# Tuning a nanobody against a VRR-NUC domain protein

The target is a VRR-NUC domain-containing protein from Bacteroidales, possibly just one domain of it. The site is mostly helical, with exposed leucines among charged and polar side chains, bordered by loops and a short stretch of strand.

Target sequence: MNEKLLERKLREAIKKLGGKALKFSSPYETGYPDRLILMPGGRTYWAELKTTGKKPTEKQLLRQLELRSLGFVSEVIDSIGTLNNFLMRLENERE

Starting nanobody (VHH) sequence: DVQLVESGGGLVQPGGSLRLSCAASGRTSSIIIMGWFRQAPGKEREFIGAIVWSSGSTYYALSEKGRFTISRDNSKNTLYLQMNSLRPEDTAVYYCAALSSDRLGSGYSPYWGQGTLVTVSS

A model of the two together, with the target as the first chain:
């Protein structure tokens, strides 16, 4: 599954849940996830999209650890399976 | 799964030095990154730095001013934090963290130690 198709599926699914999935880019620090997900209730989530079979860079994995240490949900999405797992987590946390 | 145990904390005078250790056990072959964080009383947890386990590449928080050095002993699965020129504002609980690959290979899981207290006081 290529990254562009995963991005579209993520964006559409988040919209159905009442949120926004935005492209994120930091000009000052590299490796942060490329998607910022804003959900009702002031909840923020992070997603790194990858074409299936591609692994995150070392810097991207460092940013995963950093974001999780601050209490954010941050995931690597590289397949429909990981996309569905991410969406299930977001839906469960809406409660 | 991965277990992390920090040690080496204690009371030290300003200007002193301290070396923290973090021993990893369990599924240590799945560890990709290890790092150090700290949390001072009444403050949020702060990233200090991390090391990529396979390459040994180190990354430090931008606020780090060169007093702290991260290293590892790959043969002992142990992460180190060397702290020099300690100041009272370095007083905090210091946490070891690891990011490892899941057993299924599709995800990445964080693990945390219980923390070790460092008190810098005259």

Nothing here is measured in a lab: both structures and binding outcomes are computed predictions. Residues are numbered sequentially along each chain, not by an antibody scheme.

In the starting model, the binder's Ile33, Phe37, Phe47, Tyr59, Leu99 and Tyr108 cover a patch formed by target Leu61, Leu62 and Leu65. Each round mutates the binder and compares the result with the parent, the best design so far.

1. What does I33F/A50S do? The binder's Ile33, in CDR1, rests on target Leu61 and Leu62, while Ala50, in CDR2, just grazes the latter. Predicted binding is much weaker, and the start remains the parent. The variant cannot be placed reliably on the target, so any reason is an inference. Phenylalanine may crowd the leucines, or serine's hydroxyl may be unwelcome beside them.

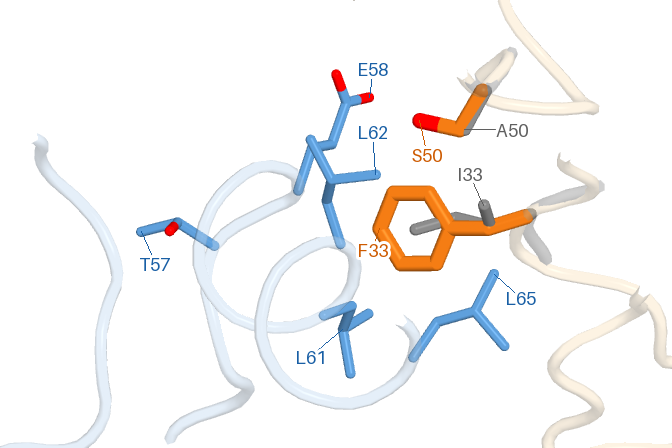
I33F/A50S laid onto the parent's pose, with old side chains in gray, new ones in orange, and target residues including Leu61, Leu62 and Leu65 in blue. Dashes in these pictures mark polar contacts in a single prediction; the text follows the consensus of the predictions, so the two can differ.

2. How does Y59N/L99R fare? In CDR2, Tyr59 lies against target Lys59 and Leu62, and in CDR3, Leu99 touches target Leu61. The pair makes predicted binding far weaker and is dropped. No dependable pose emerges, but both mutations remove nonpolar surface. Asparagine is too small to replace a ring, and arginine brings a charge toward the leucine patch.

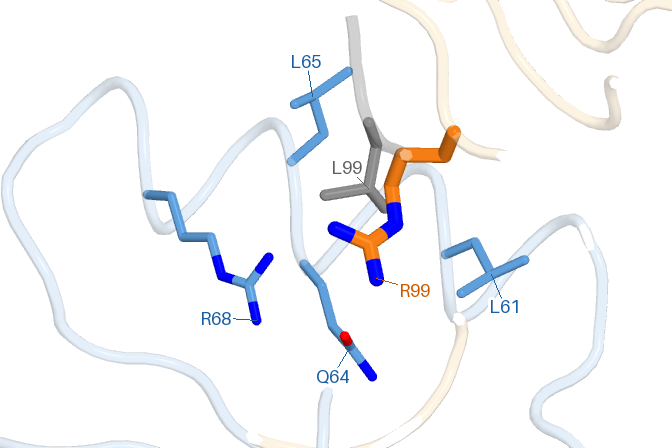
L99R beside target Leu61, Gln64, Leu65 and Arg68.

3. What about S55R/L99P? The binder's Ser55 sits at the edge of target Glu58, and its Leu99 contacts target Leu61. Predicted binding is weaker, so the parent stays. The new contacts are uncertain. Arginine could in principle pair with the glutamate, but it is bulky, and proline restricts the backbone in a way that could reshape CDR3.

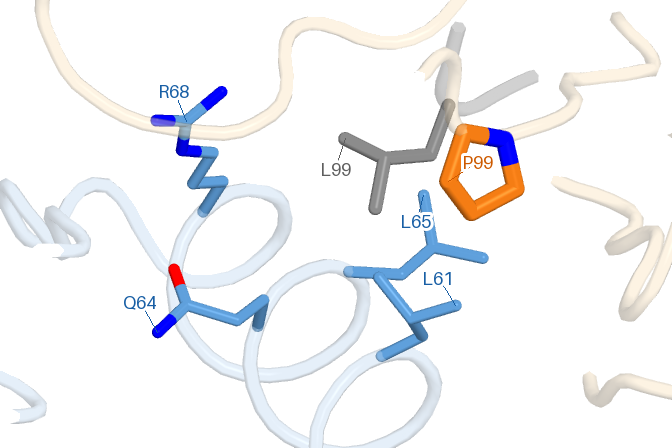
L99P with target Leu61, Gln64, Leu65 and Arg68.

4. What happens with A50W/Y108W? The binder's Ala50 only brushes target Leu62. Its Tyr108 nestles against target Pro56, Leu61 and Val76 and makes a backbone hydrogen bond to target Arg68. This variant has weaker predicted binding and is set aside. Its placement is unresolved, though either tryptophan might need more room than the site offers.

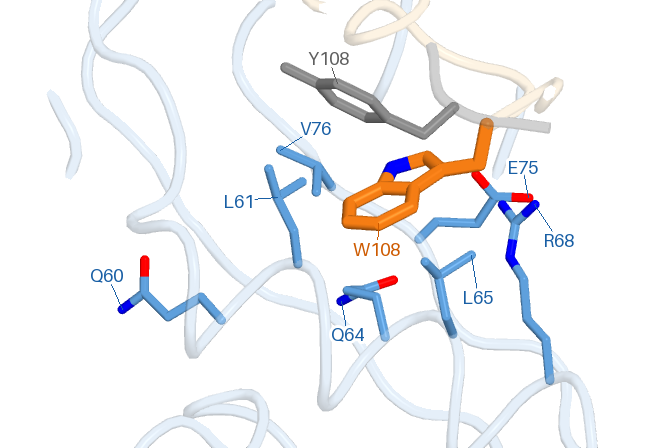
Y108W among target residues including Leu61, Gln64, Arg68 and Val76.

5. Does A98I/L99Y change things? These CDR3 neighbors face the leucines, with Ala98 just reaching target Leu65 and Leu99 leaning on target Leu61. Predicted binding comes out weaker, and neither mutation is kept. There is no trustworthy pose to inspect. Both side chains grow, so crowding at the base of the loop is one possible cause.

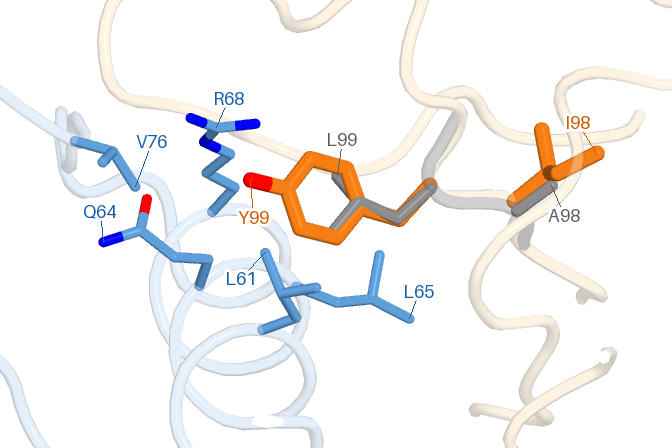
A98I/L99Y laid onto the parent's pose, near target Leu61, Gln64, Leu65 and Arg68.

6. Where does A50S/S55A lead? Both CDR2 residues make only glancing contact, Ala50 with target Leu62 and Ser55 with target Glu58. The result is much weaker predicted binding, leaving the parent in place. With no reliable pose, contacts cannot explain so large an effect. A50S also features in the steep loss of round 1, which makes it a suspect, but it is not tested alone.

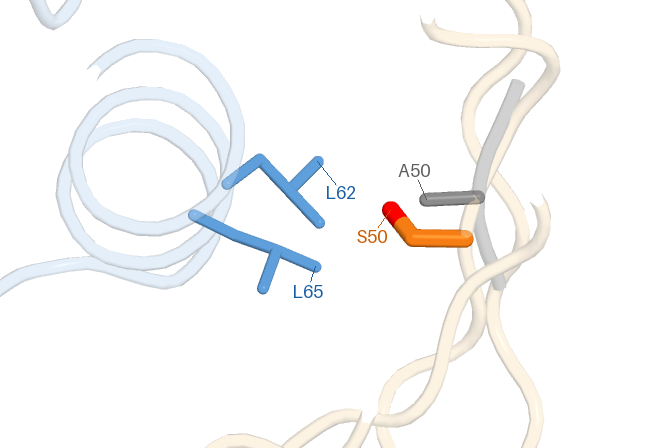
A50S next to target Leu62 and Leu65.

7. What does S57Y do on its own? Ser57, in CDR2, lightly touches target Glu58. Predicted binding is weaker, so serine stays. The loss belongs to this one mutation, although the bound arrangement is unclear. A large ring may fit poorly where a small hydroxyl can approach the glutamate.

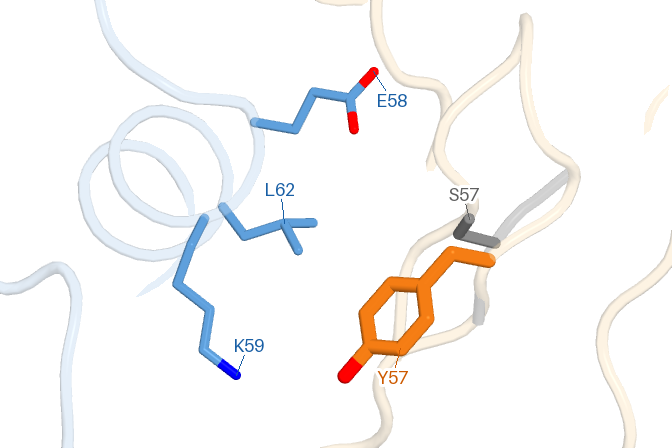
S57Y near target Glu58, Lys59 and Leu62.

8. How does S106A/P110M compare? In CDR3, Ser106 skims target Thr82 and Pro110 rests against target Arg68. Predicted binding is much stronger, and this variant becomes the parent. Met110 spreads across target Leu65, Arg68 and Ser69, while Ala106 only grazes target Thr82 and Asn85. Elsewhere, binder Ile32 meets target Leu61 as binder Leu99 leaves it. The binder's Phe47 also reaches target Glu66, and its Ser55 hydrogen-bonds to target Glu58. Methionine's long, flexible side chain is an appealing explanation, but the gain belongs to the pair.

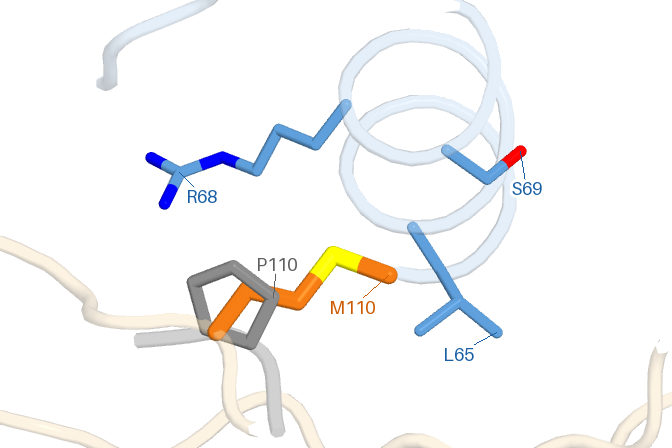
P110M with target Leu65, Arg68 and Ser69.

9. What comes of S101E? Ser101, in CDR3, has no lasting contact with the target. The mutation gives stronger predicted binding and is carried forward. Glu101 forms a salt bridge with target Lys55. Its extra length and negative charge probably let it engage a partner that serine cannot reach.

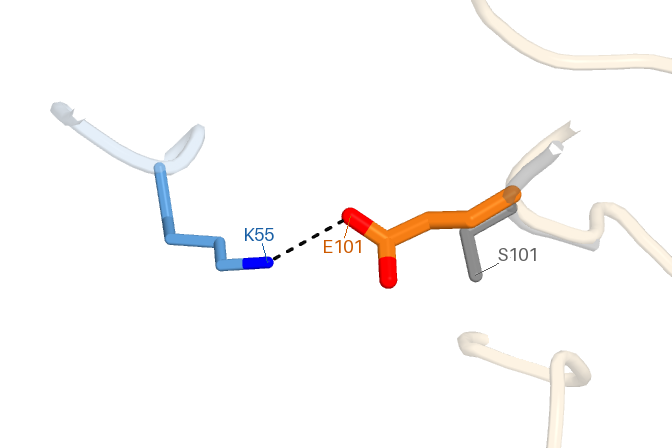
S101E and target Lys55.

10. What is the effect of I32A/G107A? The binder's Ile32 lies on target Leu61, and its Gly107 just reaches target Thr82. Predicted binding is stronger, and both mutations join the parent. Ala32 still contacts target Leu61, while Ala107 brushes target Val76, Asp78 and Thr82. Binder Arg103 gains a salt bridge to target Asp78, and binder Tyr108 settles back against target Leu61. Replacing glycine may steady CDR3, though trimming position 32 could matter too.

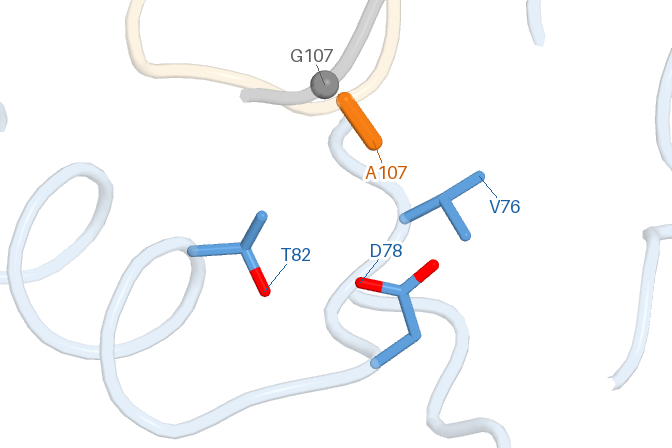
G107A beside target Val76, Asp78 and Thr82.

11. Does G105L make a difference? Gly105, in CDR3, makes faint contact with target Gly81, Thr82 and Asn85. Predicted binding is about the same, and the parent keeps glycine. Leu105 makes a backbone hydrogen bond to target Asn85, but its side chain finds no firm packing, which may be why the added bulk brings no clear benefit.

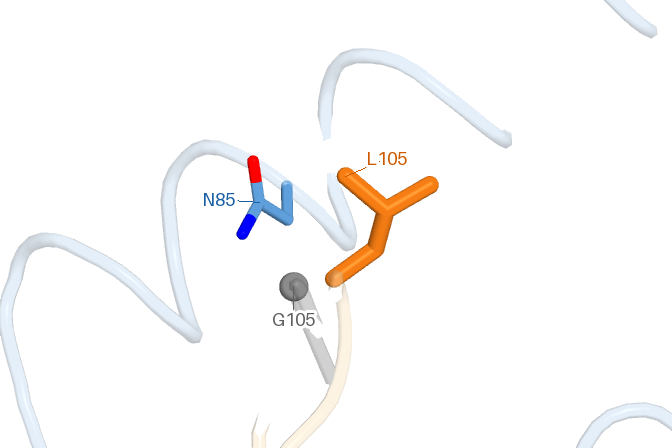
G105L and target Asn85.

12. How does I33V/A106S turn out? Binder Ile33 spans target Leu61 and Leu62, and in this parent Ala106 has a backbone hydrogen bond to target Asn85. Weaker predicted binding rules the pair out. Val33 holds only target Leu61, and the bond to Asn85 shifts to binder Gly105. The binder's Val52 and Leu99 pick up leucine contacts, but its Ala32 and Phe47 lose theirs, and its Ser57 no longer bonds to target Glu58. The shorter valine may unsettle the packing, although serine could share the blame.

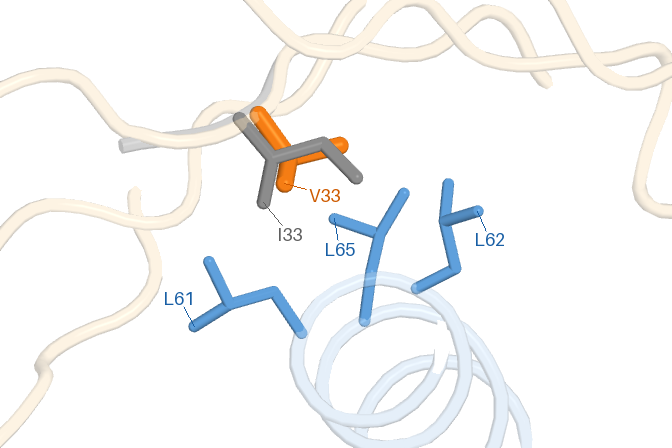
I33V with target Leu61, Leu62 and Leu65.

13. What follows from A97D/Y108I? Binder Ala97 sits at the fringe of target Leu65, while binder Tyr108 covers target Pro56, Leu61 and Val76. Predicted binding is far weaker, and the parent stands. Ile108 keeps the backbone bond to target Arg68 and lies against that residue and Val76, but gives up Pro56 and Leu61. Asp97 hydrogen-bonds to target Ser69 and presses on target Leu65, and binder Arg103 loses its salt bridge. Losing the ring or placing a charge against leucine could outweigh the extra packing gained by binder Ile33 and Leu99.

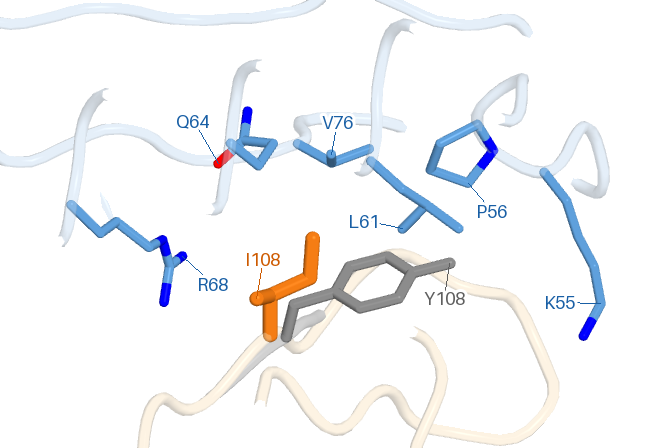
Y108I among target residues including Pro56, Leu61, Arg68 and Val76.

14. And E101M? The binder's Glu101 lies along target Lys55 and forms a salt bridge with it. With methionine, predicted binding is weaker, so glutamate stays. Met101 has no persistent target contact, and the bridge from binder Arg103 to target Asp78 also disappears. Together with round 9, this suggests that the position needs the charge, since a long neutral side chain does not substitute.

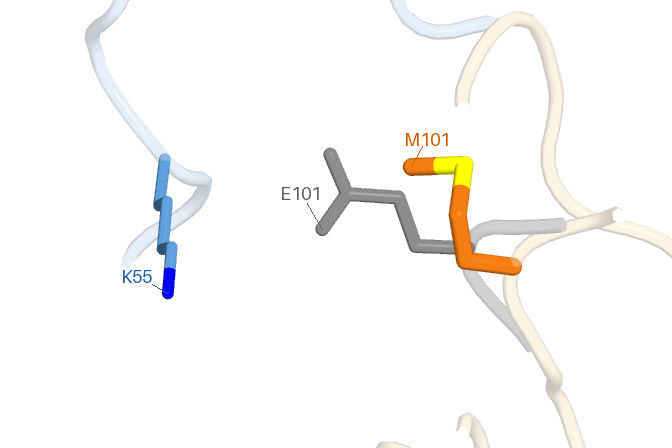
E101M and target Lys55.

15. What does S57G/S109T bring? Binder Ser57 now hydrogen-bonds to target Glu58, and binder Ser109 grazes target Arg68. Predicted binding is essentially unchanged, and the parent is retained. Gly57 loses the hydrogen bond, Thr109 remains peripheral, and binder Tyr59 gains packing against target Glu58, perhaps in compensation. Read with round 7, position 57 seems to tolerate shrinking better than growing.

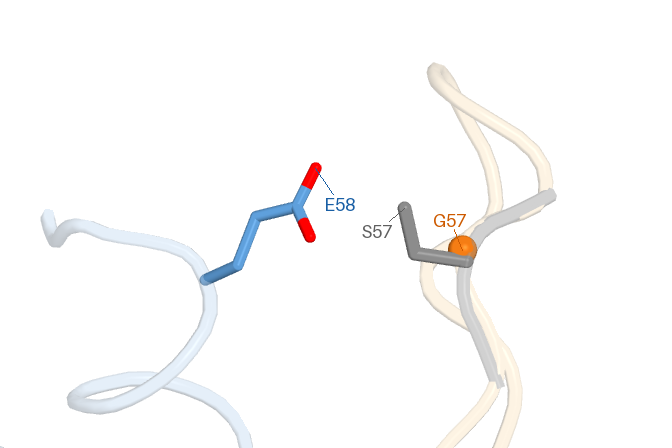
S57G and target Glu58.

16. How does the design respond to L99I/S109E? In this parent, Leu99 rests on target Arg68, which binder Ser109 only brushes. Predicted binding is weaker, and neither mutation is adopted. Ile99 contacts target Gln64 and Leu65 instead, while Glu109 forms no salt bridge with the arginine. Isoleucine's branching near the backbone may fit less well, or the unpaired charge may carry a cost.

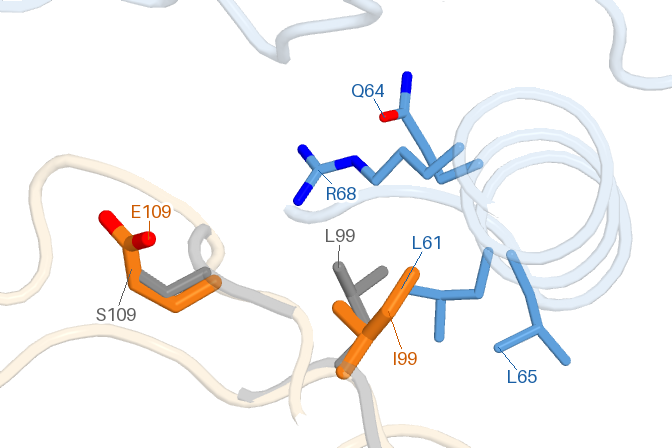
L99I/S109E near target Leu61, Gln64, Leu65 and Arg68.

The best design overall comes from round 10. It carries I32A/S101E/S106A/G107A/P110M, has a confidently modelled interface, and shows much stronger predicted binding than the start.

Its sequence: DVQLVESGGGLVQPGGSLRLSCAASGRTSSIAIMGWFRQAPGKEREFIGAIVWSSGSTYYALSEKGRFTISRDNSKNTLYLQMNSLRPEDTAVYYCAALSEDRLGAAYSMYWGQGTLVTVSS

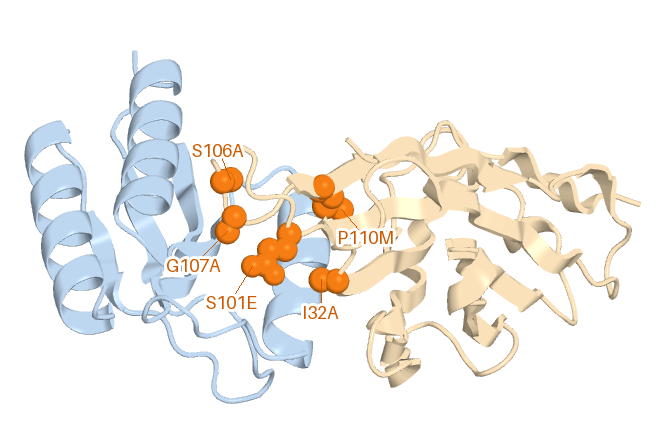
The whole final complex, with the target in pale blue, the binder in pale orange and side chains that differ from the start as orange spheres.

So what does this target want from a binder? The predictions favor a closely fitted nonpolar cover over target Leu61, Leu62 and Leu65, supplied by the binder's Ile33 and its aromatic Phe37, Phe47, Tyr59 and Tyr108. Binder Leu99 and Met110 extend that cover to target Arg68. Alanine suits binder positions 32, 106 and 107, though these residues, like Met110, arrive only in paired mutations.

Around the rim, the predictions favor polar partners that can reach their counterparts. The clearest case is binder Glu101 opposite target Lys55. Binder Arg103 pairs with target Asp78, and the small serines at binder positions 55 and 57 meet target Glu58, although the bond from 57 appears dispensable.

The predictions disfavor a large ring at binder position 57 and a neutral residue at 101. Less certainly, because the evidence comes from pairs, they also argue against replacing the binder's Ile33, Ala50, Tyr59, Leu99 or Tyr108, and against pushing charge or extra bulk into the middle of the leucine patch.